Scientist: The target is a DUF1653 domain-containing protein, and the binder is a 76-residue minibinder.

The target sequence is: MSLQRGIYQHYKGNLYQVFSVAKHSETEEELVVYQCLYGDYSTWVRPLEMFTETLKMADGSIVPRFKLIQST

The starting design is: GLKRRRTVVYVKYKIGGKPLEREFSDDGRITINGKTYSSLVPINPDKVIARERQMAALNPEITDLEIEVREEEDEQ

The predicted pose of the binder on its target:
Amino acid sequence: MSLQRGIYQHYKGNLYQVFSVAKHSETEEELVVYQCLYGDYSTWVRPLEMFTETLKMADGSIVPRFKLIQST
Amino acid sequence: GLKRRRTVVYVKYKIGGKPLEREFSDDGRITINGKTYSSLVPINPDKVIARERQMAALNPEITDLEIEVREEEDEQ
Repeated sequence: MSLQRGIYQHYKGNLYQVFSVAKHSETEEELVVYQCLYGDYSTWVRPLEMFTETLKMADGSIVPRFKLIQST
Repeated sequence: GLKRRRTVVYVKYKIGGKPLEREFSDDGRITINGKTYSSLVPINPDKVIARERQMAALNPEITDLEIEVREEEDEQ
């Protein structure tokens, strides 16, 4: 499964740049490779399922944990 | 009122042939193609510079990297 490369906003407001989806060499789990656009500007990975999950907010609305705001 | 000074790092490049322009203020404001967002943790300008250069060196999709650092003032 592919993920659109671009800048995403976490539902709490912070921004991240997604560069690719990689595969873990031992488990073959798909991992989103992204950079925090704040703080130490560090690069992280997150399981694709966890990156693309949705949340149910207190008012009942369904929102993505990370929302694409600008494709690259 | 007092004017606040902030360091702003301007970063622009092409990725996959498409232009991307971003401004990172050390107070946590981030501008992406003219729209401003706020982060929970202010950035370290030196980290932005170093990591943007590193990413451009390692990622052949990134071309035409330009980084500029300015000191700017805000009026509240």

Where does the binder sit?

Colleague: It covers a face of the target's strands, including Ile7, Leu15, Gln17 and Phe19, and the loop from Leu37 to Ser42. Target Arg5 and Thr72 also take part. All the structures and changes in binding here come from computation, not experiment.

Scientist: The starting design is the current lead, then. What happens with binder isoleucine 15 to aspartate, together with serine 39 to leucine?

Colleague: Ile15, on the first strand, rests against target Arg5, Phe19 and Thr72, while the loop residue Ser39 only grazes target Asn14 and Tyr38. The mutant is predicted to destabilize the complex greatly, and no reliable binding pose emerges. A carboxylate probably suits that largely nonpolar contact poorly, though the leucine may share the blame.

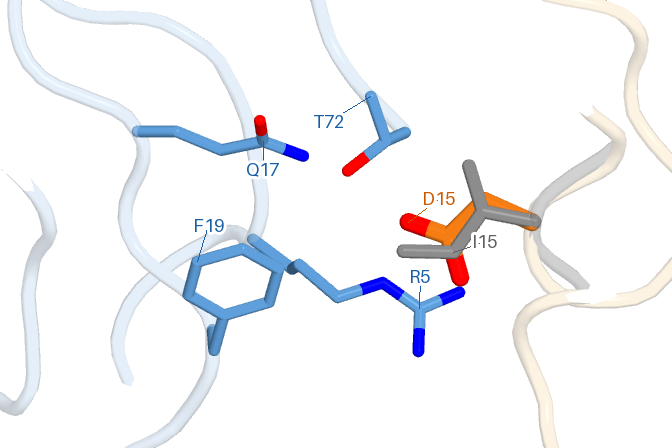
Isoleucine 15 to aspartate, overlaid on the lead's pose, with the old side chain gray, the new one orange, and target Arg5, Gln17, Phe19 and Thr72 blue. Only one of the repeated predictions is pictured each time, with dashes for its possible hydrogen bonds; the discussion ignores those that don't recur across predictions.

Scientist: What about leucine 20 to isoleucine with glutamine 54 to arginine?

Colleague: Binder Leu20, on the second strand, lies against target Thr72, and Gln54, in the binder's helix, has no lasting target contact. This pair is predicted to be strongly deleterious. The binder can't be placed with confidence, so contacts offer no explanation. Either the branching nearer the backbone or the added charge could be responsible.

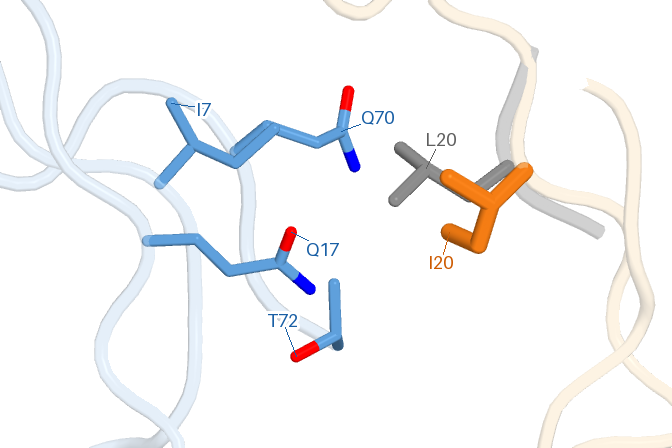
Leucine 20 to isoleucine, overlaid on the lead's pose near target Ile7, Gln17, Gln70 and Thr72.

Scientist: And arginine 51 to alanine, alone?

Colleague: Arg51 reaches from the binder's helix to hydrogen-bond with the backbone of target Asp40 and Tyr41, and lies along both residues and Ser42. The mutation is predicted to destabilize the complex severely, leaving its arrangement uncertain. Alanine has neither the reach nor the side-chain donors, so it likely removes an anchor on the target loop.

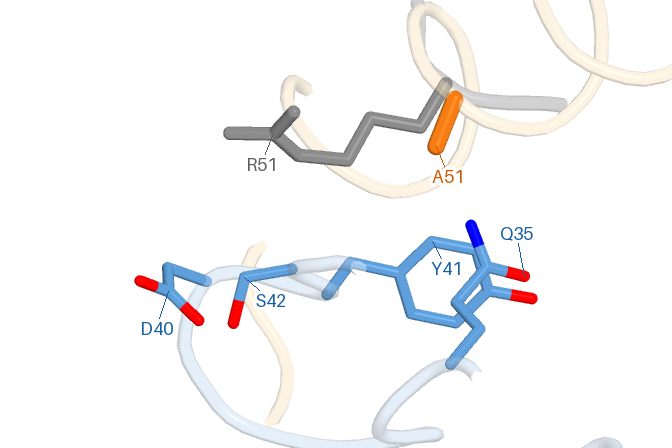
Arginine 51 to alanine, beside target Asp40, Tyr41 and Ser42.

Scientist: How does glutamate 61 to tryptophan fare?

Colleague: Glu61, in a binder loop, forms a salt bridge with target Arg5. Tryptophan there is predicted to be highly deleterious, with no dependable pose. Losing the charge pair is a plausible cause, and the bulky ring may also be hard to accommodate.

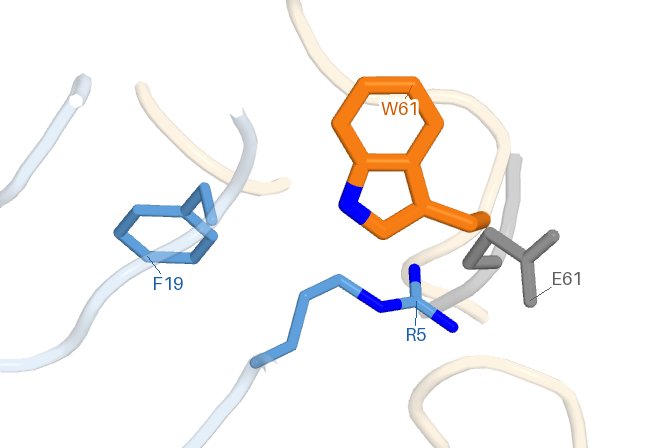
Glutamate 61 to tryptophan, with target Arg5 and Phe19.

Scientist: Suppose we combine proline 42 to threonine and isoleucine 43 to tyrosine.

Colleague: In this binder loop, Pro42 makes a backbone-to-backbone hydrogen bond with target Gly39, and Ile43 leans on target Tyr38. The combination is predicted to destabilize the complex. Its new contacts are unresolved. Proline's rigid ring may hold the backbone ready for pairing, or tyrosine may be too large; this mutant can't separate the two.

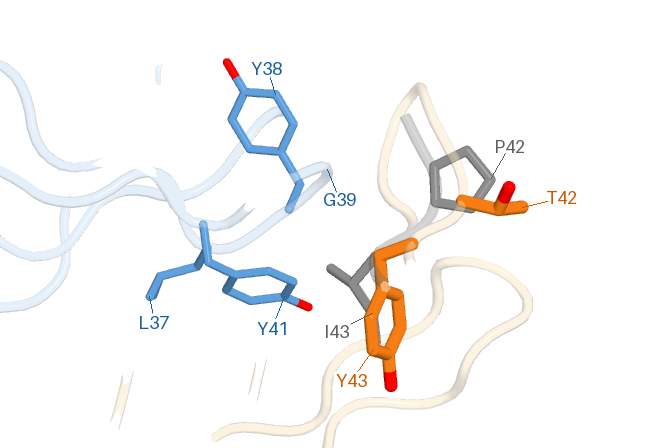
Proline 42 to threonine and isoleucine 43 to tyrosine, near target Tyr38, Gly39 and Tyr41.

Scientist: What of serine 39 to phenylalanine plus glutamate 61 to arginine?

Colleague: Binder Ser39 lightly brushes target Asn14 and Tyr38, and binder Glu61 pairs with target Arg5. The mutant is predicted to be deleterious, and its placement is unclear. Putting a positive charge opposite Arg5 likely replaces attraction with repulsion, while phenylalanine could crowd its surroundings.

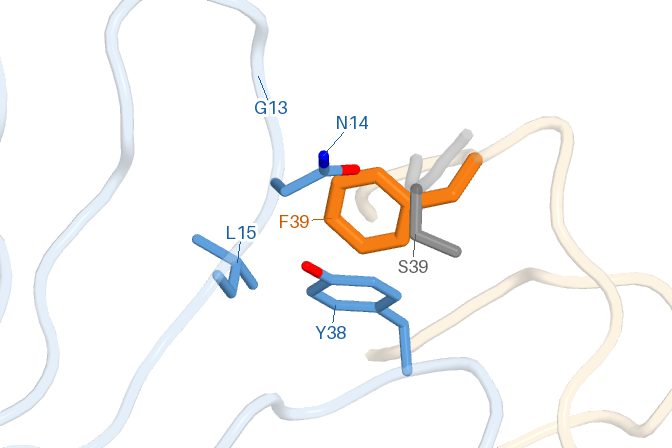
Serine 39 to phenylalanine, among target Gly13, Asn14, Leu15 and Tyr38.

Scientist: Take arginine 22 to methionine with glutamate 52 to histidine.

Colleague: Arg22, on the binder's second strand, hydrogen-bonds to target Gln17 and Tyr41. Binder Glu52 lies against that same tyrosine and bonds to it from the helix. Together the mutations are predicted to destabilize the complex. Met22 only skims target Gln17 and Leu37, and His52 only skims target Gln35 and Tyr41. Binder Ile43 also loses target Tyr38, and binder Arg51 loses its bond to the Tyr41 backbone. The polar network around that tyrosine seems to matter, though neither mutation is isolated.

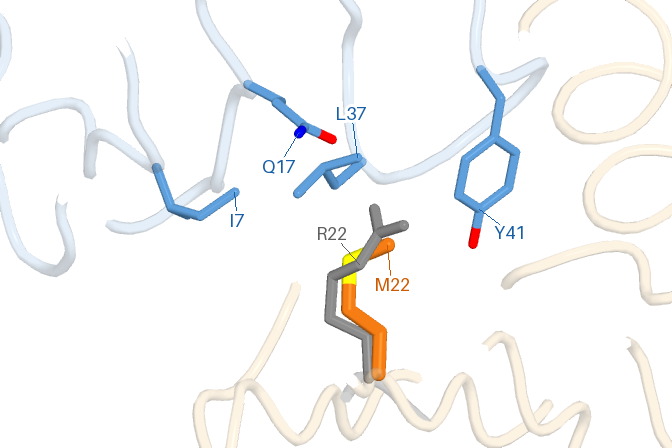
Arginine 22 to methionine, with target Gln17, Leu37 and Tyr41.

Scientist: And isoleucine 15 to aspartate paired with methionine 55 to histidine?

Colleague: Both binder residues touch target Phe19, Met55 from the helix, and Ile15 also meets target Arg5 and Thr72. The mutant is predicted to be strongly deleterious and has no trustworthy pose. Polar side chains probably cover the phenyl ring poorly. Both mutants containing Asp15 fare badly, which casts suspicion on it without proving it responsible.

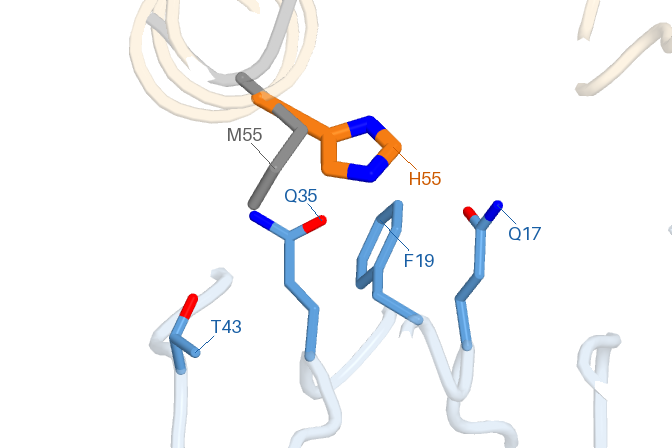
Methionine 55 to histidine, overlaid on the lead's pose near target Gln17, Phe19, Gln35 and Thr43.

Scientist: How about isoleucine 43 to methionine and arginine 51 to leucine?

Colleague: Binder Ile43 contacts target Tyr38, while binder Arg51 grips the target backbone at Asp40 and Tyr41. This pair is predicted to destabilize the complex, and the docking is again uncertain. Leucine, like alanine, can't supply arginine's hydrogen bonds, which fits both outcomes, although methionine may contribute. The starting design remains the current lead.

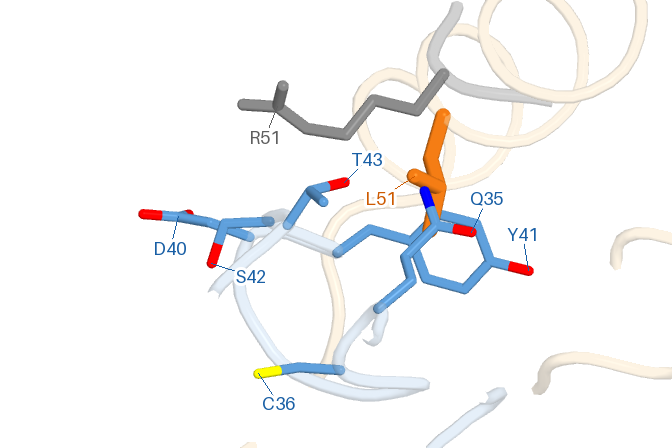
Arginine 51 to leucine, overlaid on the lead's pose beside target Asp40, Tyr41 and Ser42.

Scientist: What does arginine 22 to lysine do?

Colleague: Binder Arg22 bridges target Gln17 and Tyr41 through hydrogen bonds. Lysine is predicted to stabilize the complex greatly, and this mutant becomes the current lead. Lys22 keeps the bond to Gln17 but not to Tyr41, and binder Leu40 gains contact with target Lys12. Those changes hardly explain so large a gain. Perhaps a compact amine fits better than the broad guanidinium group while preserving the charge.

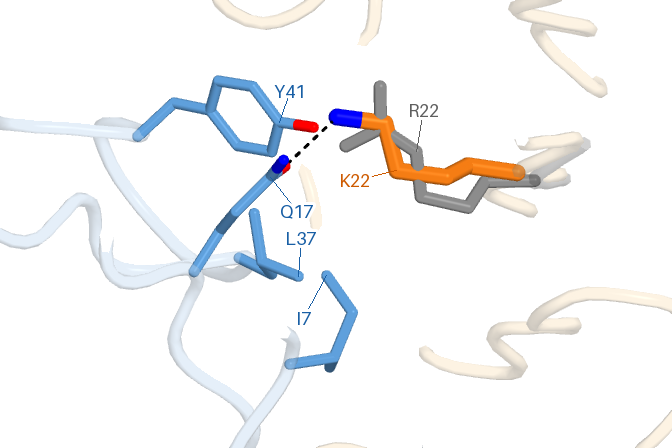
Arginine 22 to lysine, near target Ile7, Gln17, Leu37 and Tyr41.

Scientist: On that background, what about tyrosine 13 to threonine with threonine 36 to serine?

Colleague: Tyr13, on the binder's first strand, hydrogen-bonds to target Gln17; Thr36, on its fourth, has no persistent partner on the target. The mutant is predicted to be beneficial, so both mutations join Lys22 in the current lead. Neither new residue holds a steady target contact, but others shift. Binder Lys22 now bonds to target Tyr41, binder Leu20 meets target Ile7, and binder Ile32 trades its Ile7 contact for a backbone hydrogen bond to target Gln70. Binder Leu40 loses its contact with target Lys12 and its backbone bond to target Asn14. Removing the large ring may let neighbors settle, though the credit belongs to the pair.

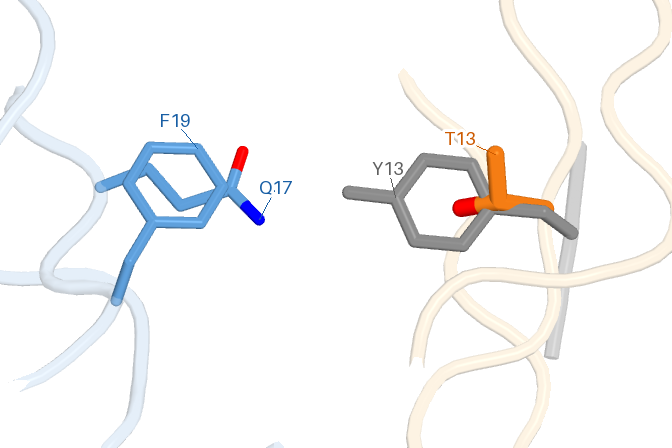
Tyrosine 13 to threonine, beside target Gln17 and Phe19.

Scientist: And lysine 22 to glutamine?

Colleague: In the current lead, Lys22 bonds to both target Gln17 and Tyr41. Glutamine is predicted to destabilize the complex sharply, and no convincing pose remains. Since glutamine can also donate hydrogen bonds, polarity alone seems insufficient. Positive charge, reach or both likely matter, consistent with the earlier methionine mutant.

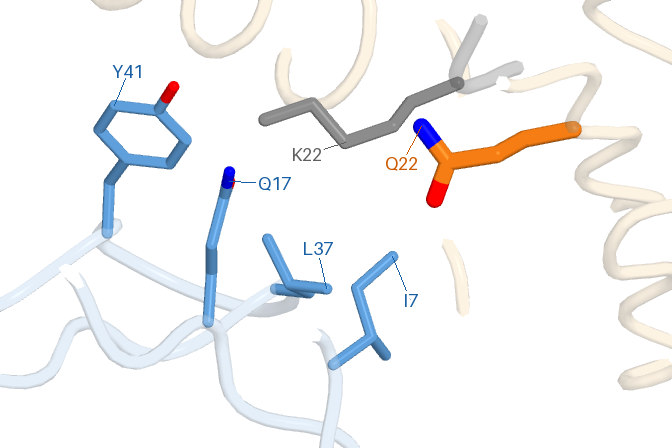
Lysine 22 to glutamine, with target Gln17, Leu37 and Tyr41.

Scientist: What follows from isoleucine 43 to valine?

Colleague: Binder Ile43 now nestles against target Tyr38 and Tyr41. The mutation is predicted to stabilize the complex and is carried into the current lead. Valine touches the same tyrosines, so the contacts don't account for the gain. Being one carbon smaller, yet still branched and nonpolar, it may fit with less strain.

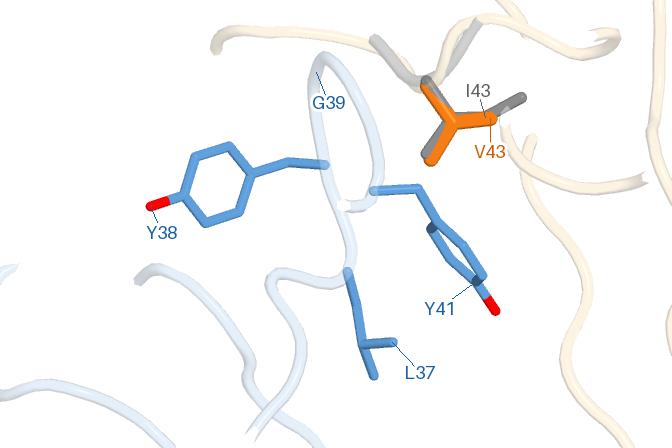
Isoleucine 43 to valine, beside target Tyr38 and Tyr41.

Scientist: How about valine 41 to isoleucine?

Colleague: Binder Val41 pairs its backbone with that of target Gly39. The change is predicted to be neutral, and valine stays. Isoleucine makes the same hydrogen bond, presumably because a backbone interaction gains little from an extra side-chain carbon.

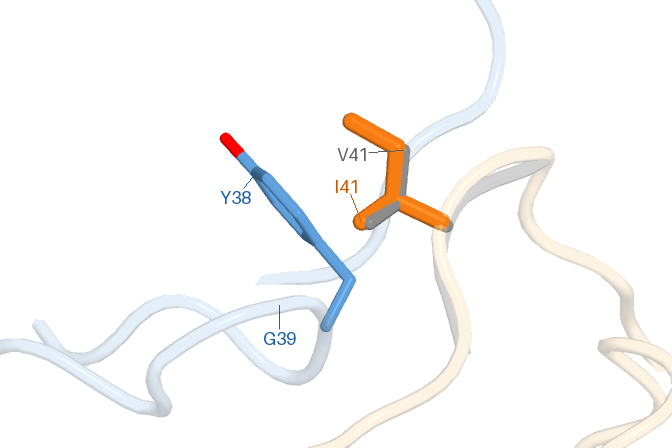
Valine 41 to isoleucine, with target Tyr38 and Gly39.

Scientist: And asparagine 33 to threonine?

Colleague: Asn33, in a binder loop, makes only glancing contact with target Gln70 in the current lead. Threonine is predicted to leave stability about the same and isn't kept. It does hydrogen-bond to Gln70, and binder Ile32 regains target Ile7. The new bond may merely replace one to water, bringing little net benefit.

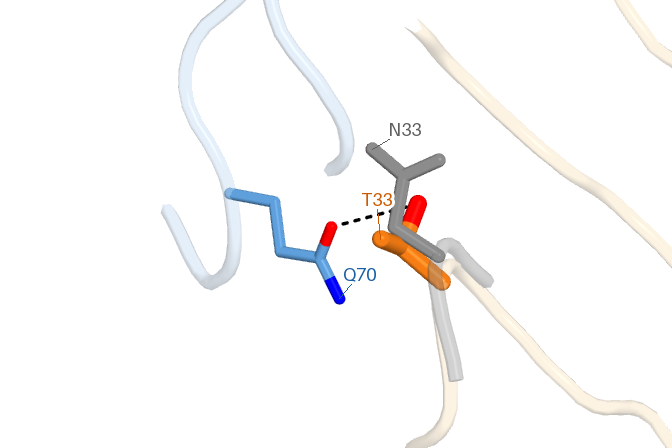
Asparagine 33 to threonine, next to target Gln70.

Scientist: What about lysine 47 to arginine together with isoleucine 62 to leucine?

Colleague: Lys47, in the binder's helix, lies against target Asp40, and Ile62, in a binder loop, against target Phe19. The pair is predicted to be neutral, so the current lead stands. Arg47 maintains the Asp40 contact, while Leu62 scarcely reaches Phe19. Binder Lys18 loses its hydrogen bonds to target Ser71, and binder Ile32 loses target Leu15. Those contacts may be dispensable, or the mutations may offset each other.

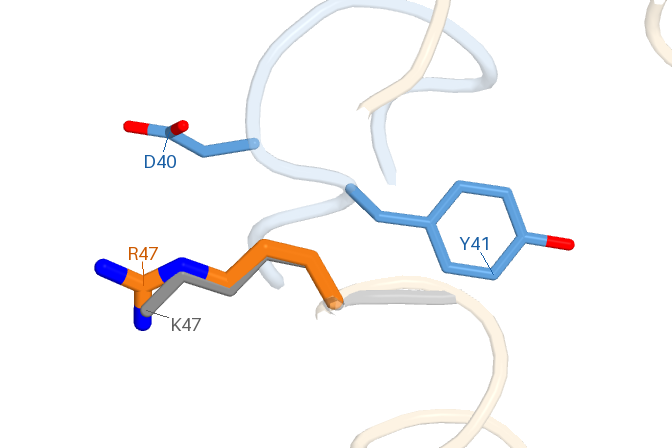
Lysine 47 to arginine, near target Asp40 and Tyr41.

Scientist: How does lysine 35 to glutamine fare?

Colleague: Lys35, on the binder's fourth strand, just brushes target Gln70. This mutation is predicted to be neutral too, and is left out. Glutamine's contact is equally faint, suggesting that charge matters little here.

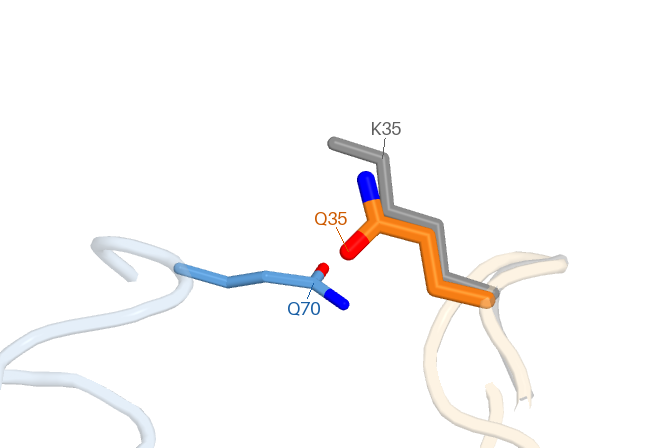
Lysine 35 to glutamine, beside target Gln70.

Scientist: Suppose we make valine 43 to serine and lysine 47 to serine.

Colleague: Binder Val43 sits against target Tyr38 and Tyr41, and binder Lys47 against target Asp40. The mutant is predicted to be deleterious. Ser43 retains Tyr38 but loses Tyr41, Ser47 still touches Asp40, and binder Arg51 gains a bond to the Tyr41 backbone. Reduced nonpolar cover for the tyrosines is a likely cost, but so is removing a positive charge near the aspartate.

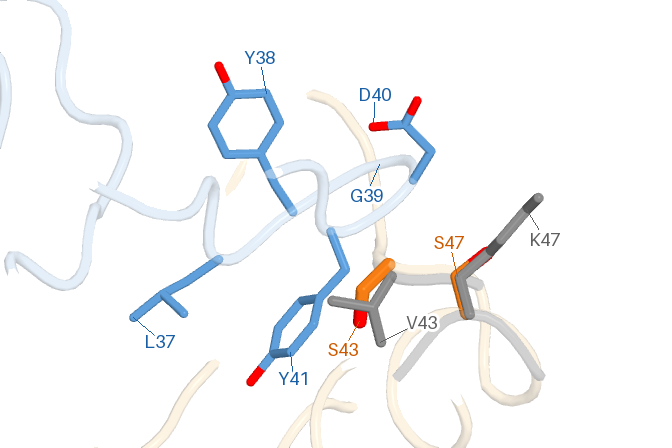
Valine 43 to serine and lysine 47 to serine, along the target loop from Leu37 to Tyr41.

Scientist: And phenylalanine 24 to tryptophan?

Colleague: Phe24, on the binder's second strand, presses against target Leu37 and Tyr41. Tryptophan is predicted to destabilize the complex. It keeps those contacts and adds a hydrogen bond to the Leu37 backbone, while binder Ile30 and Val41 pick up target Leu37 and Tyr38, respectively. However, Val41 loses its backbone bond to target Gly39, binder Ser39 its bond to target Asn14, and binder Ile62 its contact with target Phe19. The larger ring may improve its own surroundings while displacing other parts of the interface.

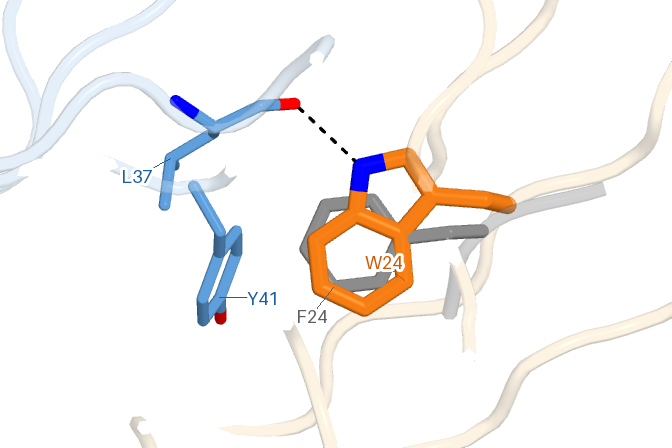
Phenylalanine 24 to tryptophan, with target Leu37 and Tyr41.

Scientist: Which design comes out best overall?

Colleague: The one carrying tyrosine 13 to threonine, arginine 22 to lysine, threonine 36 to serine and isoleucine 43 to valine. That set is predicted to stabilize the complex greatly relative to the start, and its interface is modelled with confidence.

Its sequence is: GLKRRRTVVYVKTKIGGKPLEKEFSDDGRITINGKSYSSLVPVNPDKVIARERQMAALNPEITDLEIEVREEEDEQ

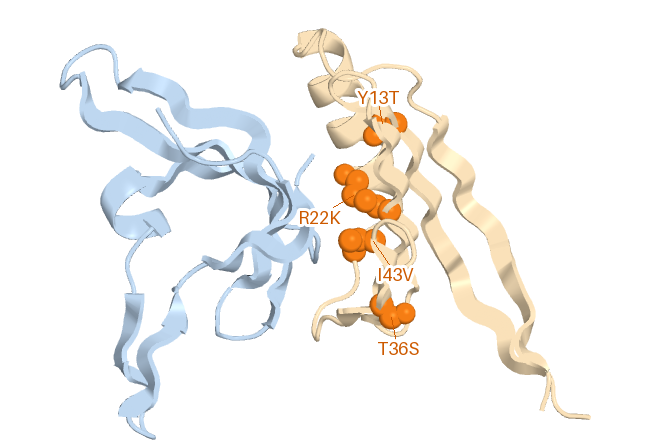
The whole final complex, with the target pale blue, the binder pale orange, and side chains that differ from the start as orange spheres.

Scientist: So what does this target want from a binder?

Colleague: The predictions favor a close fit around the target loop from Leu37 to Ser42. The backbones of binder Val41, Pro42 and Asn44 pair with target Gly39, and binder Arg51 supplies a long hydrogen-bond donor for the backbone of target Asp40. Binder Phe24, Val43, Val48 and Glu52 surround target Tyr41, with a small, branched nonpolar residue preferred at 43 and phenylalanine over tryptophan at 24. At binder position 22, linking target Gln17 and Tyr41, lysine is strongly favored over arginine or glutamine.

Elsewhere, the favored design keeps nonpolar cover, with binder Ile15 and Leu20 against target Thr72 and binder Met55 against target Phe19, plus an acidic residue at binder 61 facing target Arg5. The predictions argue against removing the charges at binder 22, 51 or 61 and, less certainly because the mutations come in pairs, against aspartate at 15 or bulky or polar residues at 43. Conservative changes at binder 33, 35 and 41 make little predicted difference, and an added hydrogen bond is not enough by itself to improve the modelled complex.